# Swapping side chains in a nanobody against an NTF2 family protein

An aspartate stands out on one strand of the target, a charged residue in a site rich in methionines and aromatic rings. The target is a nuclear transport factor 2 (NTF2) family protein from a Planococcus species, and the binder is a 125-residue nanobody.

Target sequence: MAIMKTRDFFEQVNQAFLDNDTSFIKENVTEDVVWTMAGEGVIRGKTAFVEFMEKMGMGDDRDGTLTIDNIITEGPQTAVIGKMTGTMEGTMKTYLYCDIYLLDEQQNGKIKELTSFVTEMKE

Starting nanobody: QVQLVESGGGVVQTGDSLMLSCTVSGHISSKNIMGWFRQTPRKQREFVAAISADGTLAIYGNSVKGRFTVSRDNAKNMVYLRMNSLKPEDTAVYFCAVNQGLNRFLRSDVAYGYWGQGTQVTVSS

Co-folded model of the target and the binder:
Amino acid sequence: MAIMKTRDFFEQVNQAFLDNDTSFIKENVTEDVVWTMAGEGVIRGKTAFVEFMEKMGMGDDRDGTLTIDNIITEGPQTAVIGKMTGTMEGTMKTYLYCDIYLLDEQQNGKIKELTSFVTEMKE
Amino acid sequence: QVQLVESGGGVVQTGDSLMLSCTVSGHISSKNIMGWFRQTPRKQREFVAAISADGTLAIYGNSVKGRFTVSRDNAKNMVYLRMNSLKPEDTAVYFCAVNQGLNRFLRSDVAYGYWGQGTQVTVSS
């Protein structure tokens, strides 16, 4: 049987990215997690994932959102589709994203793979 | 208003080293992730390097890893790209850029909101 996670779980993941909250991530990814940024590169392993979040996070003065428009689940895979915003010097940009999660059934649904797609919305 | 000005480009020989500089003006230089990209006339912009706001973590494009080093001096509002062991394939216009709050996709130019006009690096065989 496939492991299913609720919308609340994916909202917590999004909030962890917004807040640079590595403790939630440490508890919810496998040791061998792979984060693929489609067309860009790959981060392999929990240690590298956490370091990226710690060092490449924005400071406390960042205003941004990660919202969920739709969730599509097939088996152990879940696609989370939504919008990101970020603000710099009062100029806000909006992006469409799709994050595809593969959950590890042997580890109670910890994230084994994350594949991220992003494109800019022109407004 | 944010302005980015690259300098240090030029014509060099295969195997040479070169250091590019980026002067960042405006209120954001010490609080933003900064990136370097490059472009040849017939190709999309290629990711070269990015550096964390505090300068302690850098990431590199696969084609330059081990040869290039990005650094920054926040007191001077400067970002640097040291390029060693240059090859003809490194010939490009090099741009510095400021991440605009979207730190999840730092290797993609869509994550960057402000760009310099670029500096030409030409590596002769």
């Amino acid at each position: 049987m496939a492991i299913m996670k609720t919308r609340d779980f994916f909202e917590q993941v999004n909030q962890a990215f917004l807040d640079n909250d590595t403790s939630f991530i440490k508890e919810n990814v496998t040791e061998d997690v792979v984060w693929t940024m489609a067309g860009e590169g790959v981060i392999r392993g929990k240690t590298a994932f956490v370091e990226f979040m710690e060092k490449m996070g924005m400071g406390d003065d960042r205003d941004g959102t990660l919202t969920i428009d739709n969730i599509i689940t097939e088996g152990p895979q879940t696609a989370v589709i939504g919008k990101m915003t970020g603000t710099m010097e009062g100029t806000m940009k909006t992006y469409l994203y799709c994050d595809i999660y593969l959950l590890d059934e042997q580890q109670n649904g910890k994230i084994k793979e994350l594949t991220s797609f992003v494109t800019e919305m022109k407004e | 208003q944010v302005q980015l000005v690259e300098s240090g480009g030029g014509v060099v020989q295969t195997g040479d080293s070169l250091m590019l500089s980026c002067t960042v003006s405006g209120h954001i230089s010490s609080k933003n992730i900064m990136g370097w990209f490059r472009q040849t006339p017939r190709k999309q912009r290629e990711f070269v390097a990015a550096i964390s706001a505090d300068g302690t973590l850098a990431i590199y494009g696969n084609s330059v890893k081990g040869r290039f080093t990005v650094s920054r001096d926040n007191a001077k509002n400067m970002v640097y790209l040291r390029m060693n062991s240059l090859k003809p394939e490194d010939t490009a216009v090099y741009f510095c850029a400021v991440n605009q709050g979207l730190n999840r996709f730092l290797r993609s130019d869509v994550a960057y909101g402000y760009w310099g006009q670029g500096t030409q690096v030409t590596v002769s065989s």

Numbering runs sequentially along each chain rather than by an antibody scheme. Every structure here, and every gain, loss or tie in binding, is computed rather than measured. Each mutant is made from the baseline, the best design so far, and compared with it.

## 1. L57I

How does the L57I mutant fare against the starting baseline?

Prediction: It fares worse. In CDR2, L57 rests against the target's helical residues E51, K55 and M56. The mutant cannot be placed reliably, so its contacts are unknown. Isoleucine branches nearer the backbone and may fit this helix less well. Leucine stays.

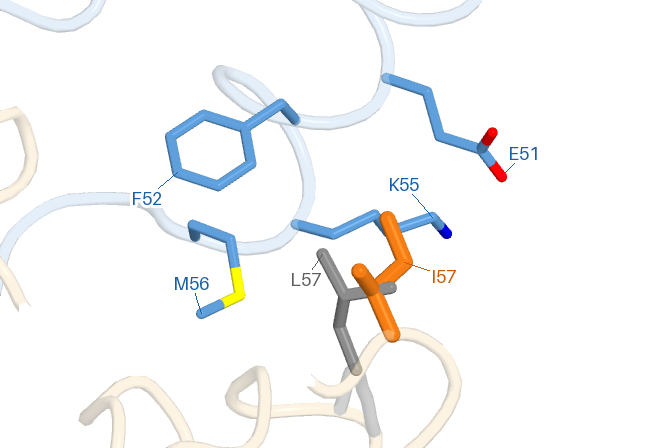
L57I beside target E51, F52, K55 and M56, with the old side chain gray, the new one orange and target residues blue. Throughout, dashed lines are the polar contacts of just the one model drawn; a bond that most other predictions lack is treated as absent in the text.

## 2. A53P

Does A53P favour or disfavour binding?

Prediction: It favours binding. A53 in CDR2 has no lasting target contact, and proline only grazes target K55 and G57. Binder T56 gains packing on target K55, as do binder L57 and N103 on target F52, while binder R104 leaves target F17. Proline may help by restraining the loop in a useful shape. A53P joins the baseline.

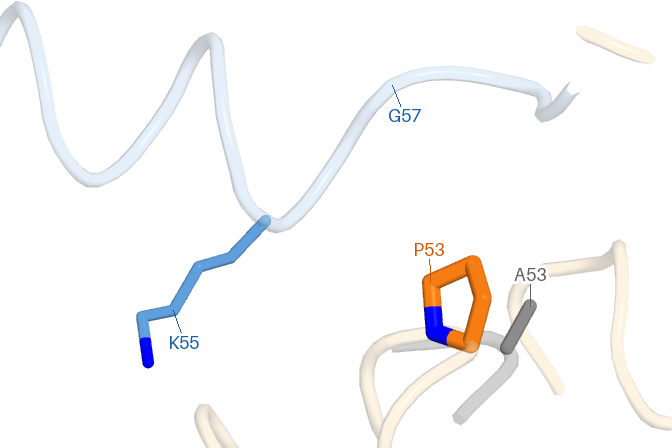
A53P with target K55 and G57.

## 3. L57F + G101L

Would L57F + G101L bind more weakly than the baseline, or more strongly?

Prediction: More weakly, most likely. The new ring keeps target K55 and M56 but loses F52. In CDR3, G101L trades a backbone hydrogen bond to target R62 for packing on M84, Y95 and V118, and binder L102 loses target Y95. The added leucine may displace its neighbour, but the two swaps' effects cannot be separated. Neither is kept.

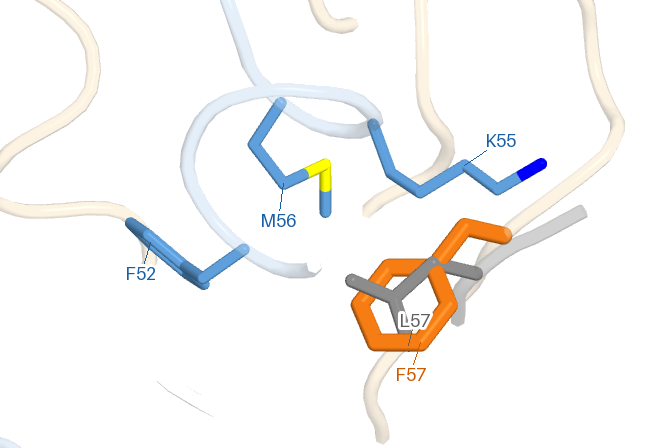
L57F with target F52, K55 and M56.

## 4. L106K

How does L106K compare with the baseline?

Prediction: It fares far worse. L106 in CDR3 lies against target F52 and M56. Lysine keeps those contacts and adds a hydrogen bond to the M56 backbone, but binder L57 and N103 lose target F52. Placing a charge in this oily patch probably costs more than the bond repays. Leucine stays.

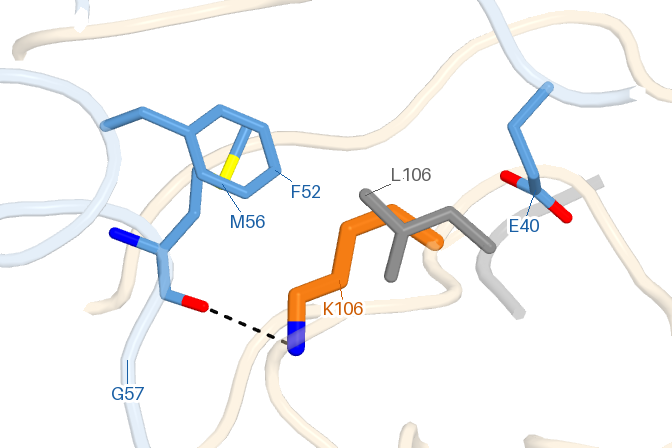
L106K with target E40, F52, M56 and G57.

## 5. L57V + L106G

Is binding favoured or disfavoured by L57V + L106G?

Prediction: It is strongly disfavoured. Both binder leucines cover target F52 and M56, and no dependable bound arrangement emerges without them. Shortening one side chain and removing the other plausibly leaves that patch bare, though each swap's share is unknown. The baseline stands.

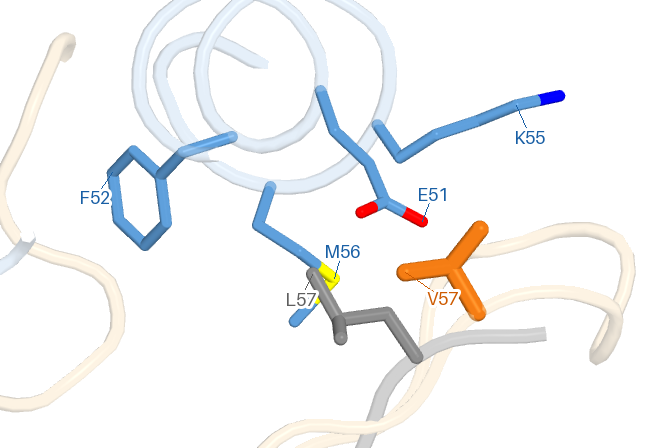
L57V with target E51, F52, K55 and M56.

## 6. R107M

Would the R107M mutant be a weaker or stronger binder than the baseline?

Prediction: Stronger, most likely. R107 in CDR3 hydrogen-bonds to target E40, whereas methionine lies along the target's strand residues M37, E40 and G41. Elsewhere, binder R104 gains target F17 and W35 but loses V118. A flexible nonpolar chain seems to suit this surface better than arginine, despite the nearby acid. R107M is carried forward.

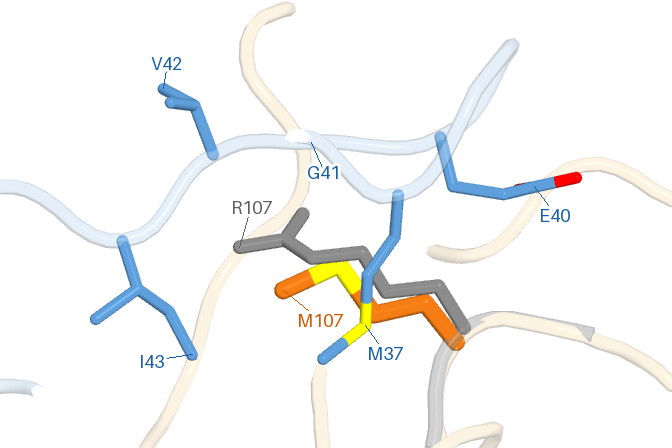
R107M with target M37, E40 and G41, the old binder laid onto the new pose.

## 7. T56S

How does T56S fare relative to the baseline?

Prediction: It fares about equally. T56 in CDR2 hydrogen-bonds to target K55, while serine simply leans on that lysine. The bond apparently adds little, perhaps because water can replace it. The baseline keeps threonine.

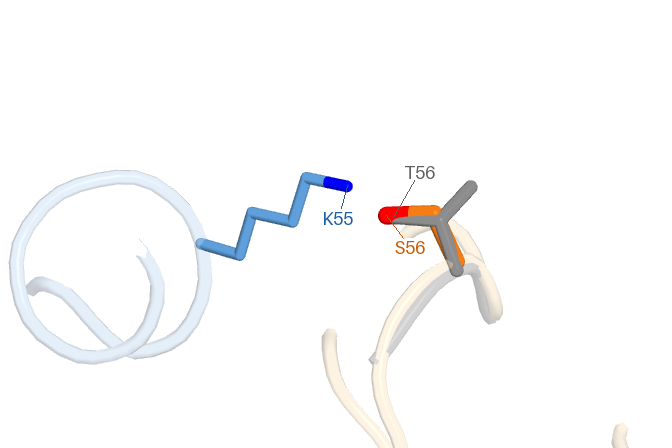
T56S with target K55.

## 8. S52R

Does S52R work for binding or against it?

Prediction: It works heavily against it. The small S52 in CDR2 tucks against target K55 and M56. Arginine reaches target M58 instead, the nanobody shifts, and binder L57 loses target E51 and M56. There seems to be too little room for a long, charged side chain. Serine stays.

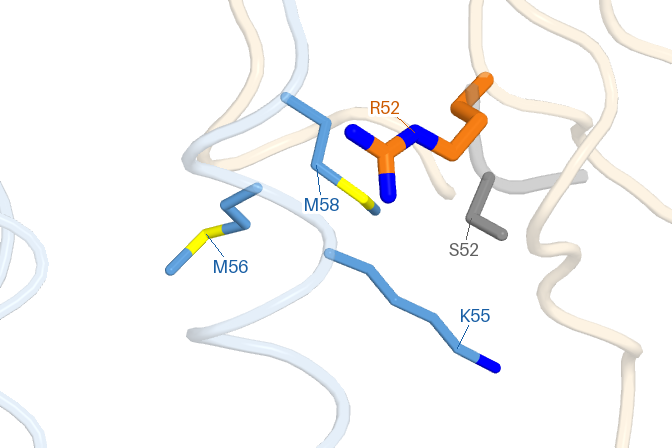
S52R with target K55, M56 and M58.

## 9. L57I + G113N

Would L57I + G113N weaken or strengthen binding?

Prediction: Weaken it greatly, most likely. Isoleucine retains target E51 and K55 but gives up M56. In CDR3, asparagine settles on target M88, which glycine only brushes, while binder Q100 loses target M88 and E89. L57I is unfavourable alone in mutant 1, and the asparagine may add to the damage. Both are dropped.

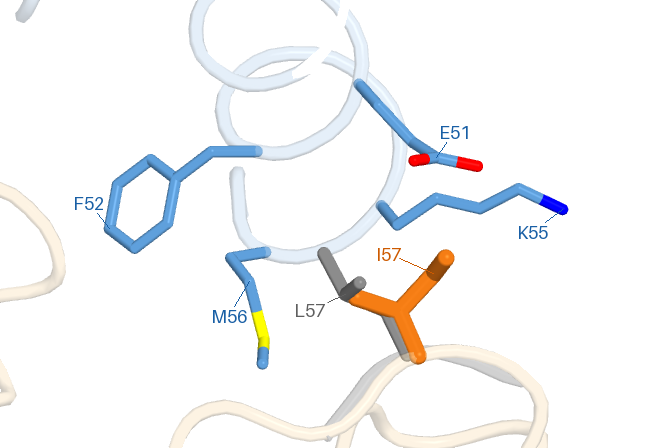
L57I with target E51, F52, K55 and M56.

## 10. Q100L + L106Y

Briefly, how does Q100L + L106Y fare against the baseline?

Prediction: It fares about equally. In CDR3, Q100L keeps target M88, exchanges a hydrogen bond to the E89 backbone for a backbone pairing with T87, and adds G86 and K93. L106Y keeps target F52 but trades M56 for M37. The nanobody shifts, and gains may offset losses. Neither swap is adopted.

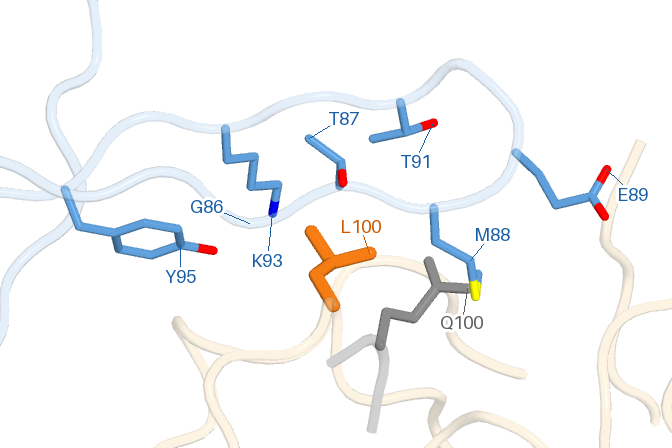
Q100L with target G86, T87, M88, E89 and K93.

## 11. I33V + L57F

Does I33V + L57F favour or disfavour binding?

Prediction: It favours binding. Valine in CDR1 preserves the contact with target M56, while phenylalanine adds target F52 to leucine's E51, K55 and M56. The smaller valine might make room for the ring, but neither swap is tested alone, and L57F also belongs to the losing pair in mutant 3. Both join the baseline.

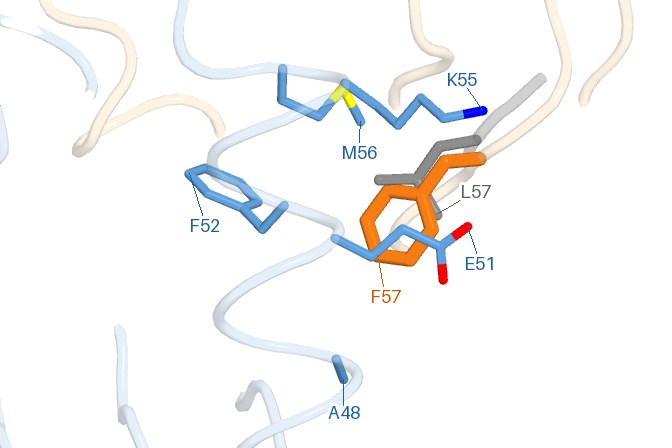
L57F with target A48, E51, F52, K55 and M56.

## 12. P53Y

How does the P53Y mutant compare with the baseline?

Prediction: It fares worse. Tyrosine makes fuller contact with target K55 than proline does, and binder V110 gains a backbone hydrogen bond to target Y95. These contacts do not explain the decline, though losing proline's restraint on CDR2 might. Proline stays.

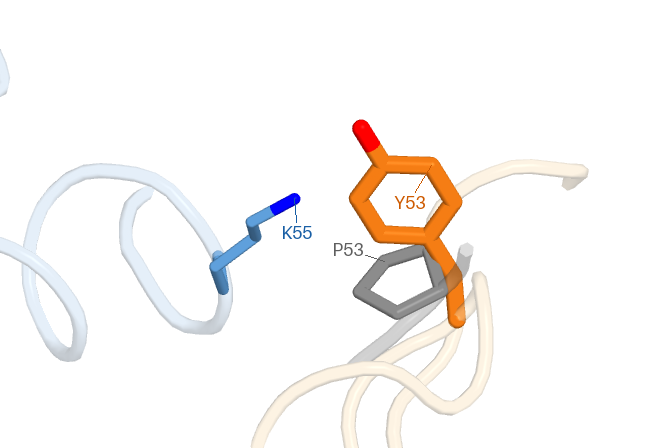
P53Y with target K55.

## 13. S52G + Y114G

Is S52G + Y114G favourable or unfavourable for binding?

Prediction: It is very unfavourable. Binder S52 rests on target K55, which glycine merely skims. In CDR3, Y114G removes a faint contact with target E89, while binder Q100 and R104 lose target M88 and W35, respectively. The glycines may loosen their loops, but neither can be blamed alone. The baseline stands.

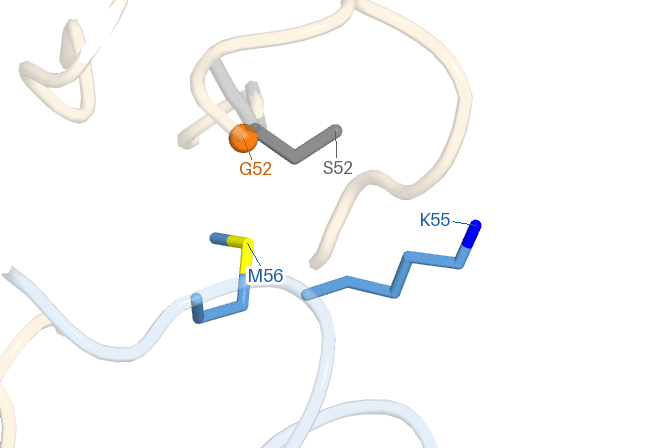
S52G with target K55 and M56.

## 14. N32S + F57P

Would N32S + F57P bind more weakly or more strongly than the baseline?

Prediction: Far more weakly, most likely. Position 32 in CDR1 has no persistent target contact either way. Proline loses the ring's contact with target F52, and binder T56 loses its hydrogen bond to target K55. A distorted CDR2 is plausible, although N32S could contribute indirectly. Neither is kept.

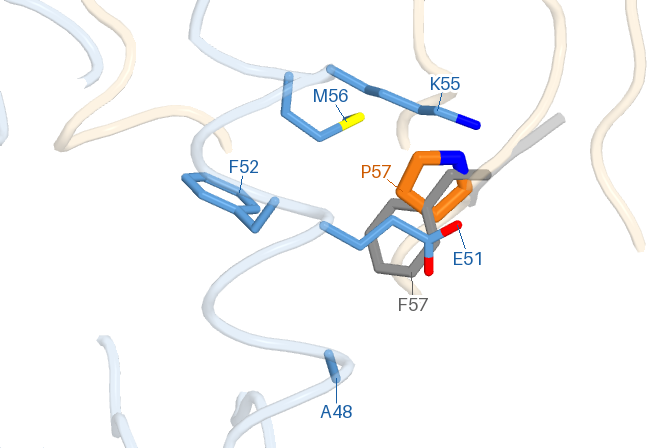
F57P with target E51, F52, K55 and M56.

## 15. L102Y

In short, how does L102Y fare against the baseline?

Prediction: It fares worse. L102 in CDR3 sits on the target's strand residues M84 and Y95. Tyrosine keeps M84 but leaves Y95 for target F17 and L18, suggesting that the larger side chain gives up a better fit on the sheet. Leucine stays.

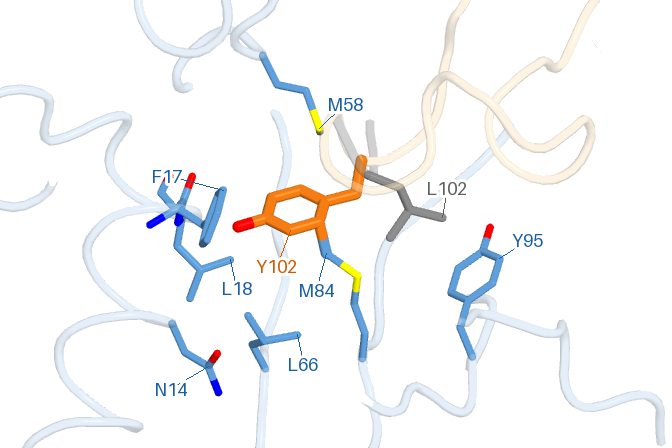
L102Y with target F17, L18, M84 and Y95.

## 16. L106F

Does L106F help or hinder binding?

Prediction: It hinders binding severely. Phenylalanine meets target F52 and M56 just as leucine does, while the binder's framework residue F47 loses a backbone hydrogen bond to target E40. These contacts hardly explain so large a drop. A ring may fit poorly in this pose, since the tolerated tyrosine of mutant 10 comes with a second swap and a shift. The baseline stands.

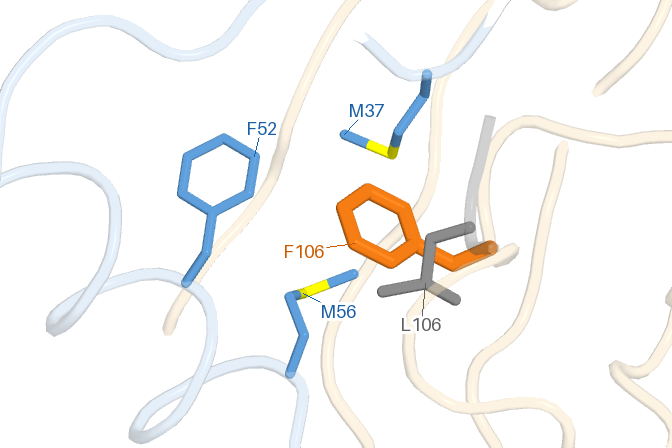
L106F with target M37, F52 and M56.

## 17. K31I

Would K31I make a weaker binder than the baseline, or a stronger one?

Prediction: Probably neither; they are roughly equal. K31 in CDR1 forms a salt bridge with target loop residue D60, whereas isoleucine finds no stable partner. Binder Q100 regains its hydrogen bond to the backbone of target E89, so the bridge may be either minor or compensated. Lysine is retained.

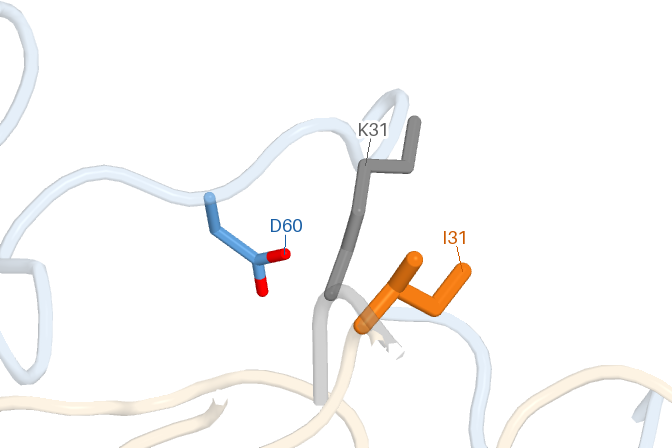
K31I with target D60.

## 18. A58L

How does A58L fare next to the baseline?

Prediction: It fares far worse. A58 in CDR2 only just reaches target M56, and leucine makes no sustained contact. That small loss does not account for the result, though extra bulk might disturb the binder around F57 and I59. Alanine stays.

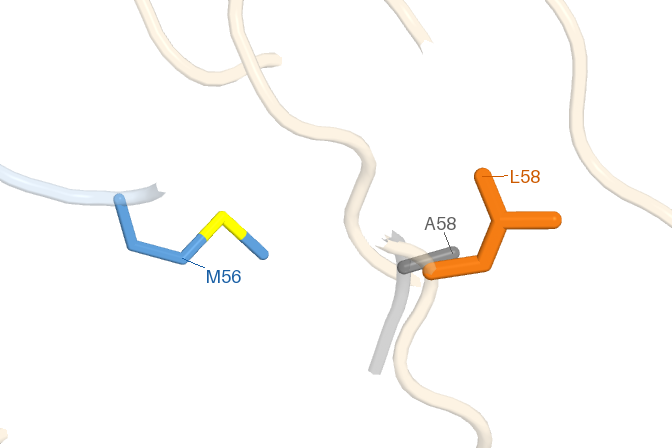
A58L with target M56.

## The resulting design

The best design is mutant 11, which carries I33V + A53P + L57F + R107M and is predicted to bind far better than the starting nanobody.

Final sequence: QVQLVESGGGVVQTGDSLMLSCTVSGHISSKNVMGWFRQTPRKQREFVAAISPDGTFAIYGNSVKGRFTVSRDNAKNMVYLRMNSLKPEDTAVYFCAVNQGLNRFLMSDVAYGYWGQGTQVTVSS

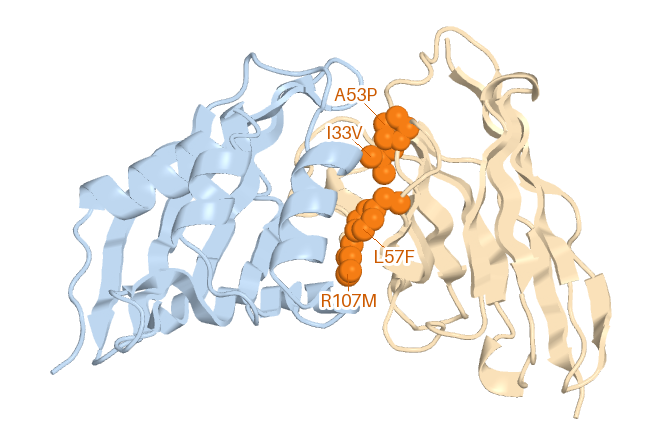
The whole final complex, with the target pale blue, the binder pale orange and side chains that differ from the start as orange spheres.

## What this target wants

The predictions favour nonpolar cover for the target helix around F52 and M56, supplied by binder V33, F57, I59 and L106. Phenylalanine at 57 is favoured together with valine at 33, and nothing tried improves on leucine at 106. Nearby, CDR2 does best with serine at 52, proline at 53 and alanine at 58.

On the target's strands, the predictions favour methionine at binder 107, along target M37, E40 and G41, and leucine at binder 102, on target M84 and Y95. Binder F105 and V110 extend this modelled packing, and binder R104 forms a salt bridge with the strand aspartate, target D99, although no swap tests these positions. The polar contacts of binder K31 and T56 appear individually dispensable.

In the binder, the predictions argue against extra bulk at 52, 53, 58 or 102, isoleucine at 57, and lysine or phenylalanine at 106. Paired swaps that introduce glycine, or proline at 57, also fare badly. A side chain that fits the existing interface is generally a better prospect than one that merely reaches more of the target.